Reading an antibody interface on the bacterial ATP synthase epsilon chain

The surface this antibody covers on the bacterial ATP synthase epsilon chain is made mostly of strands, with a few adjoining loops. It mixes acidic and polar side chains with hydrophobic ones and an arginine. The binder is an antibody Fv, the paired variable domains of a heavy chain (HC) and a light chain (LC). All structures and binding effects here are computed, and would need experiments to confirm them.

Target sequence: MSTDSPSHMNLKLLLPTEVLLEQPVTKIIAEAENGEFCLLPRHIDFVAALVPGILSFITEDGEERFAAIDRGILVKCGPDVSISAFQGIAGTHIDTLQALIDERFTVMDEHERKARSALARLEASTLRGFLNLEEPHG

Starting binder: VH: QVQLVQSGAEVKKPGASVKVSCKAFGYNLIDDRVHWVRQAPGQGLEWVGWINFDNGKTNYAQKFQGRVTMTRDTSISTAYMELSRLRSDDTAVYYCARGDQYKTILDIWGQGTMVTVSS VL: DIQMTQSPSSVSASVGDRVTIACRASESIYNFVNWYQQRPGKAPQLLIYAASNLQSGVPSRFSGSGSGTDFTLTINSLQPEDFATYYCQQVYKVPSTFGGGTKLEIK

Here is the predicted structure of the unmutated complex.
Amino acid sequence: MSTDSPSHMNLKLLLPTEVLLEQPVTKIIAEAENGEFCLLPRHIDFVAALVPGILSFITEDGEERFAAIDRGILVKCGPDVSISAFQGIAGTHIDTLQALIDERFTVMDEHERKARSALARLEASTLRGFLNLEEPHG
Amino acid sequence: QVQLVQSGAEVKKPGASVKVSCKAFGYNLIDDRVHWVRQAPGQGLEWVGWINFDNGKTNYAQKFQGRVTMTRDTSISTAYMELSRLRSDDTAVYYCARGDQYKTILDIWGQGTMVTVSS
Amino acid sequence: DIQMTQSPSSVSASVGDRVTIACRASESIYNFVNWYQQRPGKAPQLLIYAASNLQSGVPSRFSGSGSGTDFTLTINSLQPEDFATYYCQQVYKVPSTFGGGTKLEIK
Repeated sequence: MSTDSPSHMNLKLLLPTEVLLEQPVTKIIAEAENGEFCLLPRHIDFVAALVPGILSFITEDGEERFAAIDRGILVKCGPDVSISAFQGIAGTHIDTLQALIDERFTVMDEHERKARSALARLEASTLRGFLNLEEPHG
Repeated sequence: QVQLVQSGAEVKKPGASVKVSCKAFGYNLIDDRVHWVRQAPGQGLEWVGWINFDNGKTNYAQKFQGRVTMTRDTSISTAYMELSRLRSDDTAVYYCARGDQYKTILDIWGQGTMVTVSS
Repeated sequence: DIQMTQSPSSVSASVGDRVTIACRASESIYNFVNWYQQRPGKAPQLLIYAASNLQSGVPSRFSGSGSGTDFTLTINSLQPEDFATYYCQQVYKVPSTFGGGTKLEIK
């Protein structure tokens, strides 16, 4: 059925052991193997394999928030966006998020390296600008 | 553990203003919103608005727009709600609550501040 | 604004009973509803978020269900501490709004 009028997406991020986040959002930025992409409420249905990296989103109140995620699958069905990932860390401060990534991903060779690189790029404030500049097409 | 402690009860006359404080202990609120919710005697809960503790951005229910001002002082982990041009129907318990950053929940509440407006 | 209509406004029940409380939104809010418990003279406490997720530390006798516009809170096998007022809250759009409350009283 069409969801022609949604003003929000229903973002849900699932880990094997918990729901890490669940809230209405107006914009999602995530990274697939082919690069960073942007989802807006009226975006067509979409599926992507995510690489370790930073999930960024704008709350319905206009605030920017982040999570670091491991490999996973993103599925958008109408307004519903579900992400299932092996691991993830929620946080708003780059230093805290980097420390949690280092601690949680120390035993994972490939995934650890990619997650650390994504978080290091976050430390450069410049990632906050990317949320407003790029809108990939699905 | 986060604990929110509010300022004491207040009695005001119509037309006055009241400023209620909400101080966080055991946690820095910098990553959260502080919501304000009121409850008139014997009545239900009514959302007043929120303030983002980090950047000071606010969002108010339309009913209170123009009469409510929310501020915060990050150096003492304290949020404030000021309500002006008080009327008798503003008599209520005013609660602050921590807005969880990822699940859109109010998971920690202050004890409430009774504000009584009487002529 | 999204109106949340809660029913019943009060219910009398006995320890051990099962109680169901309903909340209806004036437009679809998907699953973005929270449920709170408020004991007399106390601040509200979160029970359920996103319609059906049980908050940490809340007894499993509480459950939530629904999506779209119609939501329910169910309390199985009532305990003495469950006699309180219950509120739903929509968190889909600003301004956030609460239902009118349901007072659960000892029969």

Numbering runs sequentially along each chain, not by an antibody scheme. Binder residues carry HC or LC, and residues without a prefix belong to the target. Each mutant is made from, and compared with, the best design so far, called the template.

Problem: How is binding affected by HC N52M?

Solution: Negatively, the prediction says, so the starting design remains the template. In CDR-H2, HC N52 rests against E63 and hydrogen bonds to it. The mutant cannot be placed reliably on the target, so its contacts are unknown. Methionine plausibly suffers because it offers the carboxylate no polar partner.

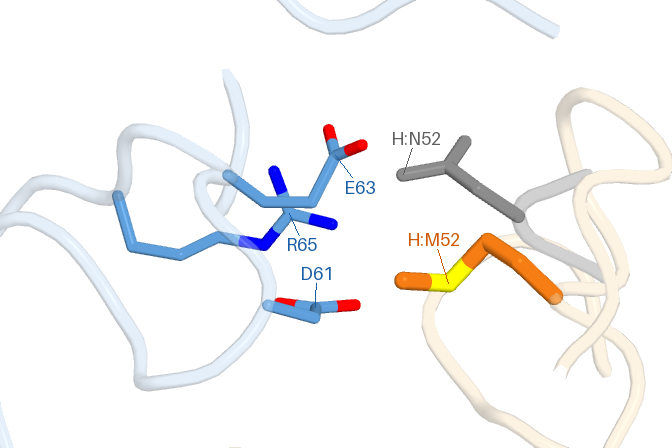
HC N52M is shown near D61, E63 and R65, with the old side chain gray, the new one orange and target residues blue. The close-ups each come from a single predicted structure, whose polar contacts are dashed; the text follows the consensus of the predictions, so the two can differ.

Problem: Is HC T104K bad news for binding?

Solution: No, it is predicted to be good news, and this mutant becomes the template. Threonine and lysine at this CDR-H3 position both lie against Q23, while HC W50 loses its packing with D61 and E63. A positive charge may suit this acidic surface, but the contacts do not explain the gain.

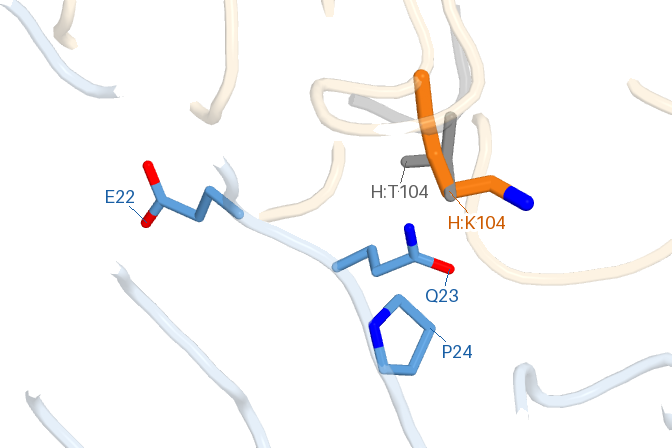
HC T104K is shown with E22, Q23 and P24.

Problem: Is LC Y30S likely to hurt the interaction with the target?

Solution: No, it is expected to help, and the mutation is carried forward. In the template, LC Y30 of CDR-L1 leans on H8. Serine instead hydrogen bonds to N10, suggesting that a short, well-placed hydroxyl is worth more here than a bulky ring.

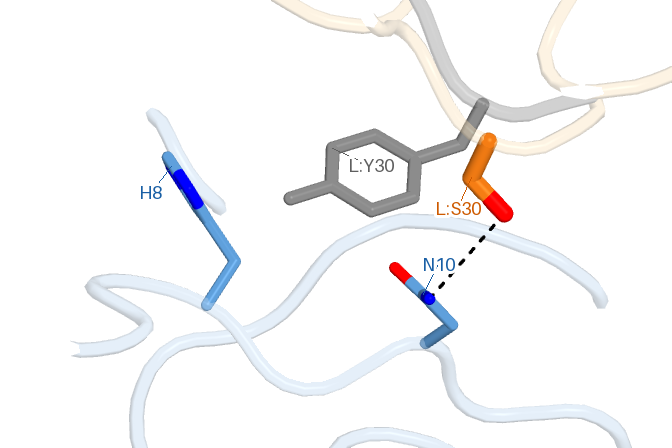
LC Y30S is shown with H8 and N10.

Problem: Weaker or stronger: the binder with LC N31Q?

Solution: Stronger, as modelled, and the template takes on the mutation. Both amides hydrogen bond from CDR-L1 to E22, and elsewhere HC D31 gains packing against T92. Glutamine's extra methylene may let it reach E22 more comfortably, though the contacts leave the cause open.

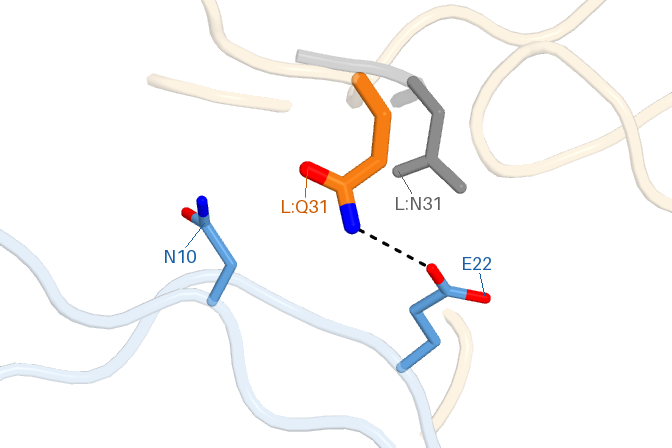
LC N31Q is shown with N10 and E22.

Problem: Does LC V94T favour binding or disfavour it?

Solution: It favours predicted binding and joins the template. In CDR-L3, LC V94 only grazes E60 and D61, whereas threonine hydrogen bonds to E60 through both side chain and backbone. HC Y102 also gains contact with F66. Threonine keeps valine's branched shape but replaces a methyl with a hydroxyl, which probably suits this acidic loop better.

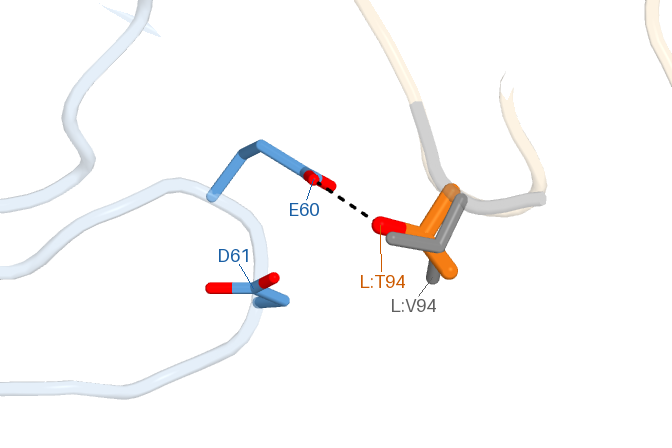
LC V94T is shown with E60 and D61.

Problem: How does HC Y102K affect binding?

Solution: The computed effect is negative, so the template keeps tyrosine. HC Y102, in CDR-H3, nestles among L21, F57, R65, F66 and A90 and hydrogen bonds to the backbones of F66 and G91. Lysine retains only the L21 and A90 contacts from this set, although a main-chain bond with E22 persists and another forms to Q23. One plausible cost is that it brings a positive charge near R65, with little to make up for the lost contacts.

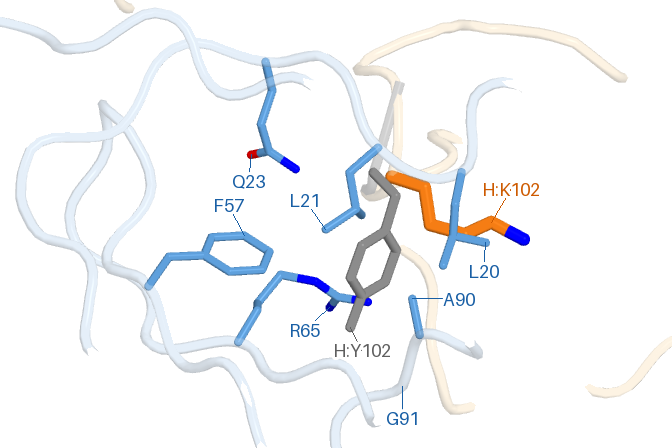
HC Y102K is shown with L20, L21, Q23, F57, R65, A90 and G91.

Problem: Would HC Y102D be bad news for the binder?

Solution: It is neither good nor bad for predicted binding, and the template stands. Aspartate keeps only L21 among the ring's packing partners, retains the main-chain bond with E22 and adds one to Q23. It also forms a salt bridge with R65, which no longer sits close to the like-charged HC R33. These electrostatic changes may repay the loss of the ring in a way lysine cannot.

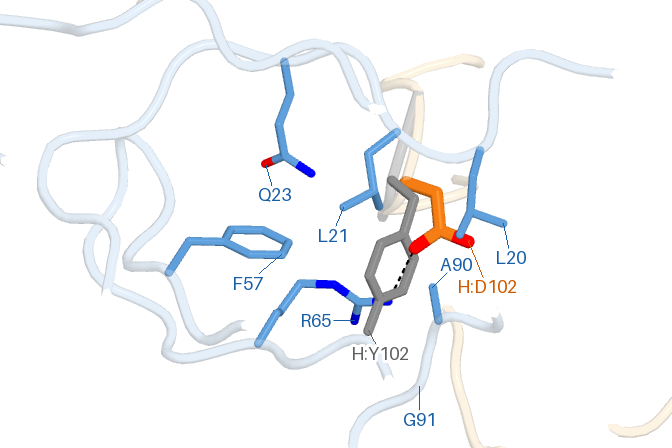
HC Y102D is shown with L20, L21, Q23, F57, R65, A90 and G91.

Problem: Should we expect LC F32S to hurt the interaction?

Solution: Yes, it is predicted to hurt a great deal, and it is dropped. From CDR-L1, LC F32 spreads across N10, E22, Q23 and P24. Serine merely brushes P24, and LC Q31 loses its hydrogen bond to E22. The ring seems both to cover this patch and to help position its neighbour.

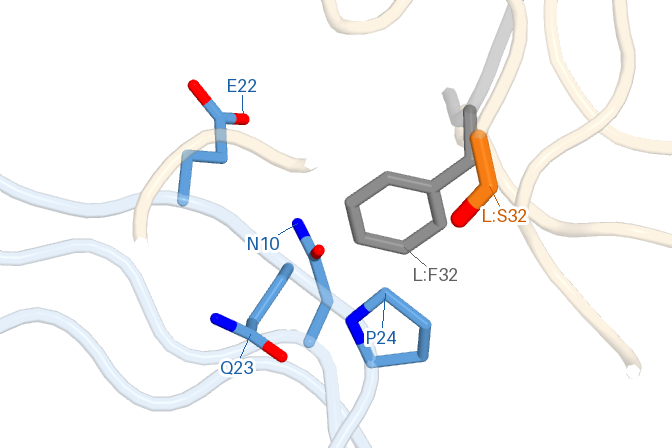
LC F32S is shown with N10, E22, Q23 and P24.

Problem: Is the binder weaker or stronger with HC K104I?

Solution: Neither, by prediction, so lysine stays. In the current template, HC K104 lies against Q23 and P24 and forms a salt bridge with E60. Isoleucine keeps only Q23, while the backbone of HC Y102 gains a hydrogen bond to that same residue. The salt bridge therefore appears dispensable, or at least replaceable.

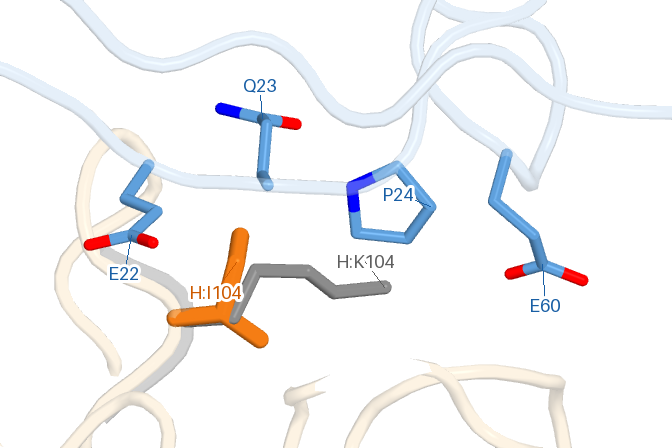
HC K104I is shown with E22, Q23, P24 and E60.

Problem: Is binding favoured or disfavoured by HC D31S?

Solution: Neither, it seems from the modelling, and the template is unchanged. HC D31 in CDR-H1 hydrogen bonds to T92, whereas serine only skims G91. That bond probably adds little, as often happens when water can satisfy both partners.

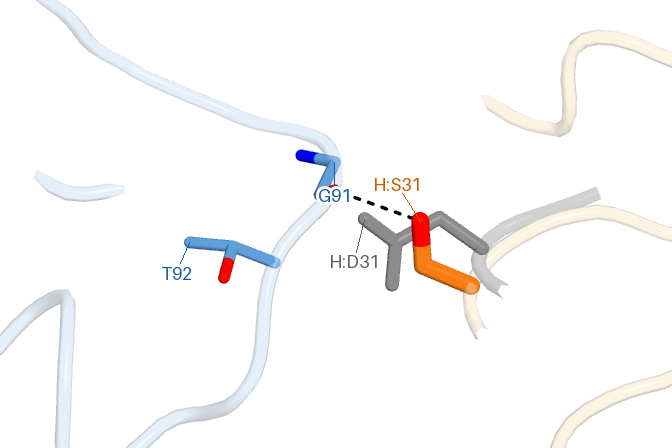
HC D31S is shown with G91 and T92.

Problem: What does LC F32L do to binding?

Solution: It weakens predicted binding greatly, so phenylalanine stays. Leucine still meets E22, Q23 and P24 but misses N10, and LC S30 loses its bond to N10 as well. HC K104 lets go of P24 and E60. New contacts from HC K103 to E18 and L20, and from the HC Y102 backbone to Q23, do not make up the difference. Together with the serine mutant, this suggests that the site needs a broad, flat ring and that hydrophobicity alone is insufficient.

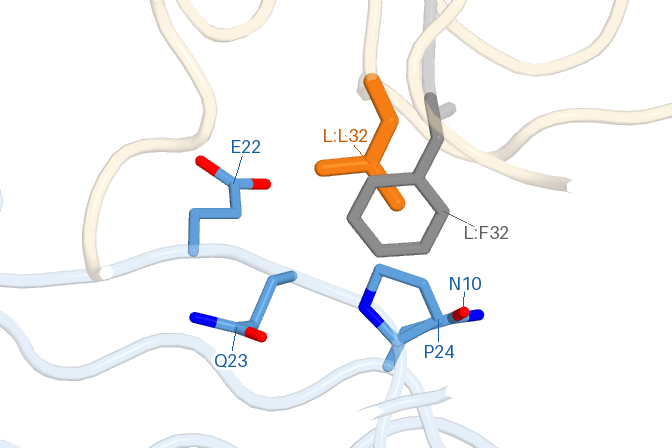
LC F32L is shown with N10, E22, Q23 and P24.

Problem: Does HC D31K spell bad news for binding?

Solution: No, the computed result is neither good nor bad, and aspartate is retained. Lysine gives up the hydrogen bond to T92 and hardly reaches that residue. With acidic, neutral and basic side chains faring alike, this CDR-H1 position looks peripheral.

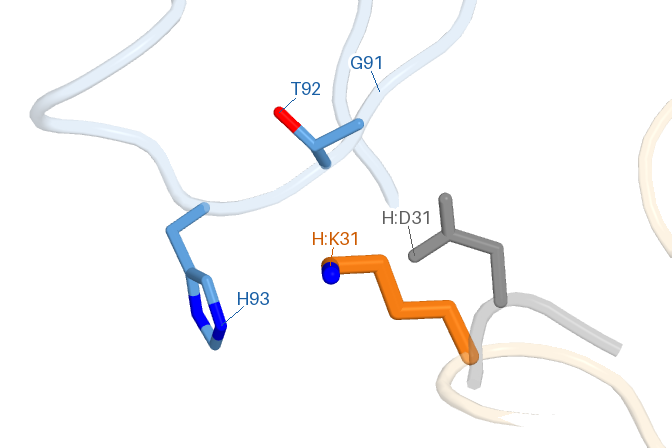
HC D31K is shown with G91, T92 and H93.

Problem: Is the interaction likely to suffer from LC K93H?

Solution: No, it is expected to stay about the same, and the template holds. LC K93 in CDR-L3 makes only glancing contact with E60, and histidine is just as loosely associated with S7, H8 and E60. Neither seems engaged enough to matter.

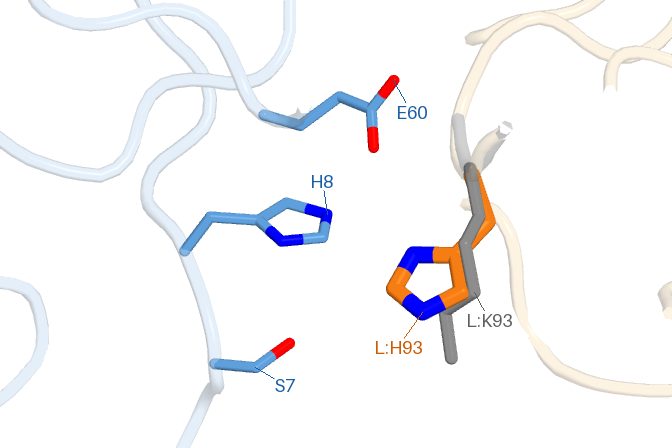
LC K93H is shown with S7, H8 and E60.

Problem: Weaker or stronger: the binder carrying HC W50N?

Solution: Neither, as computed, so the mutation is not kept. In the template, HC W50 of CDR-H2 only brushes D61 and E63, and asparagine makes no lasting target contact. Hydrogen bonds appear from HC N59 to D61 and from the HC Y102 backbone to Q23, while HC K104 leaves P24. Even a large aromatic residue can apparently be spared when it is so lightly engaged.

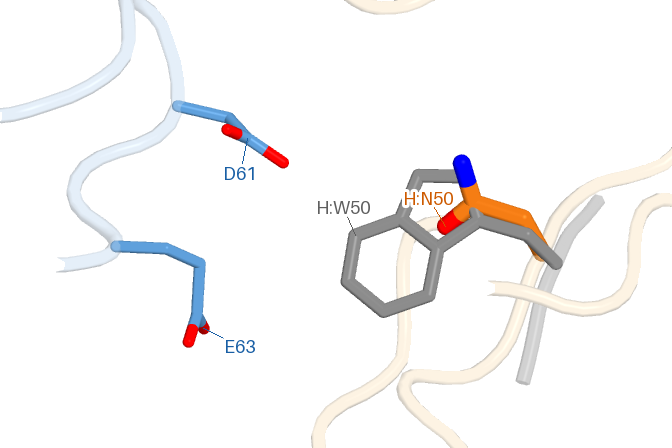
HC W50N is shown with D61 and E63.

Problem: Does HC N52K work for binding or against it?

Solution: Neither, according to the prediction, and asparagine stays. Its hydrogen bond to E63 gives way to packing and a salt bridge with the same residue, but lysine also comes close to the positive R65. Elsewhere, the HC D31 backbone bonds to R65 and HC K104 loses P24. Attraction and repulsion may roughly cancel. Unlike methionine, both asparagine and lysine give E63 a polar partner.

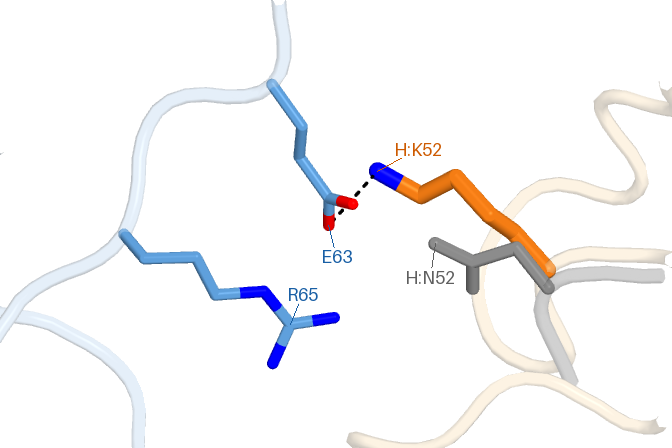
HC N52K is shown with E63 and R65.

Problem: How is binding affected by LC V91F?

Solution: Negatively, as modelled, so the template keeps valine. Either side chain at this CDR-L3 position scarcely reaches P24, but in the mutant HC K104 loses its packing there. Other mutants lose that contact without penalty, so the contacts do not explain the result. The larger ring might crowd the antibody's own loops.

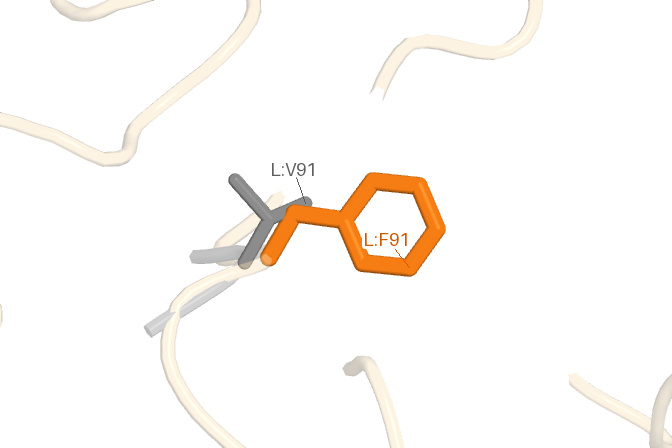
LC V91F is shown with no target residue near enough to be drawn.

Problem: Is LC K93Y bad news for binding?

Solution: No, it is predicted to be neither good nor bad, and lysine is retained. Tyrosine trades a faint contact with E60 for packing against H8. As with histidine, the exchange seems to count for little, so an added contact need not mean a better design.

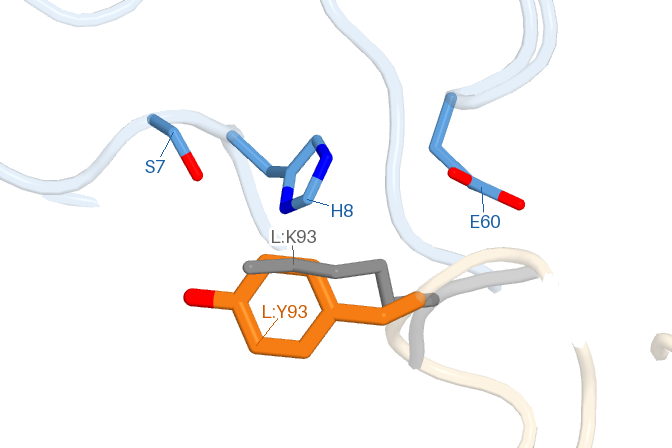
LC K93Y is shown with S7, H8 and E60.

The best design of the series carries HC T104K, LC Y30S, LC N31Q and LC V94T. It is predicted to bind far better than the starting design, and its interface is modelled with confidence.

Final binder: VH: QVQLVQSGAEVKKPGASVKVSCKAFGYNLIDDRVHWVRQAPGQGLEWVGWINFDNGKTNYAQKFQGRVTMTRDTSISTAYMELSRLRSDDTAVYYCARGDQYKKILDIWGQGTMVTVSS VL: DIQMTQSPSSVSASVGDRVTIACRASESISQFVNWYQQRPGKAPQLLIYAASNLQSGVPSRFSGSGSGTDFTLTINSLQPEDFATYYCQQVYKTPSTFGGGTKLEIK

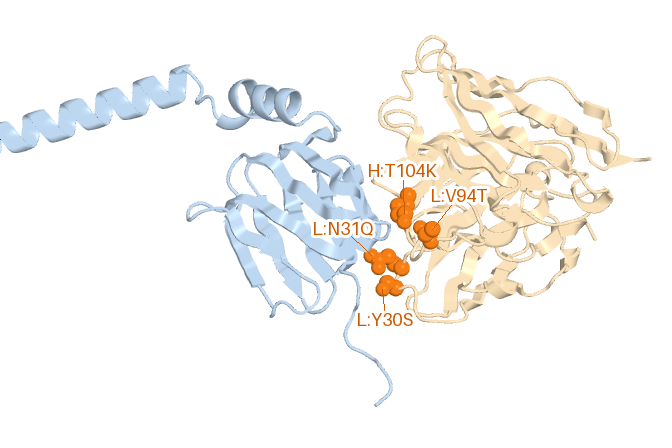
The whole final complex is shown with the target pale blue, the binder pale orange and the side chains that differ from the start as orange spheres.

The predictions favour, above all, keeping the ring of LC F32 across N10, E22, Q23 and P24. Around it, they favour neutral hydrogen-bonding side chains: LC S30 for N10, LC Q31 for E22 and LC T94 for E60. On the heavy chain, they favour a polar partner for E63 at HC 52, either asparagine or lysine, and at HC 102 either a tyrosine that packs widely or an aspartate that pairs with R65. At HC 104, against Q23, lysine is preferred to threonine, and isoleucine does about as well as lysine.

HC 31, HC 50 and LC 93 accept the replacements tried with little predicted effect. The changes to avoid are a smaller, nonaromatic side chain at LC 32, methionine at HC 52, lysine near R65 at HC 102, and the bulk of phenylalanine at LC 91.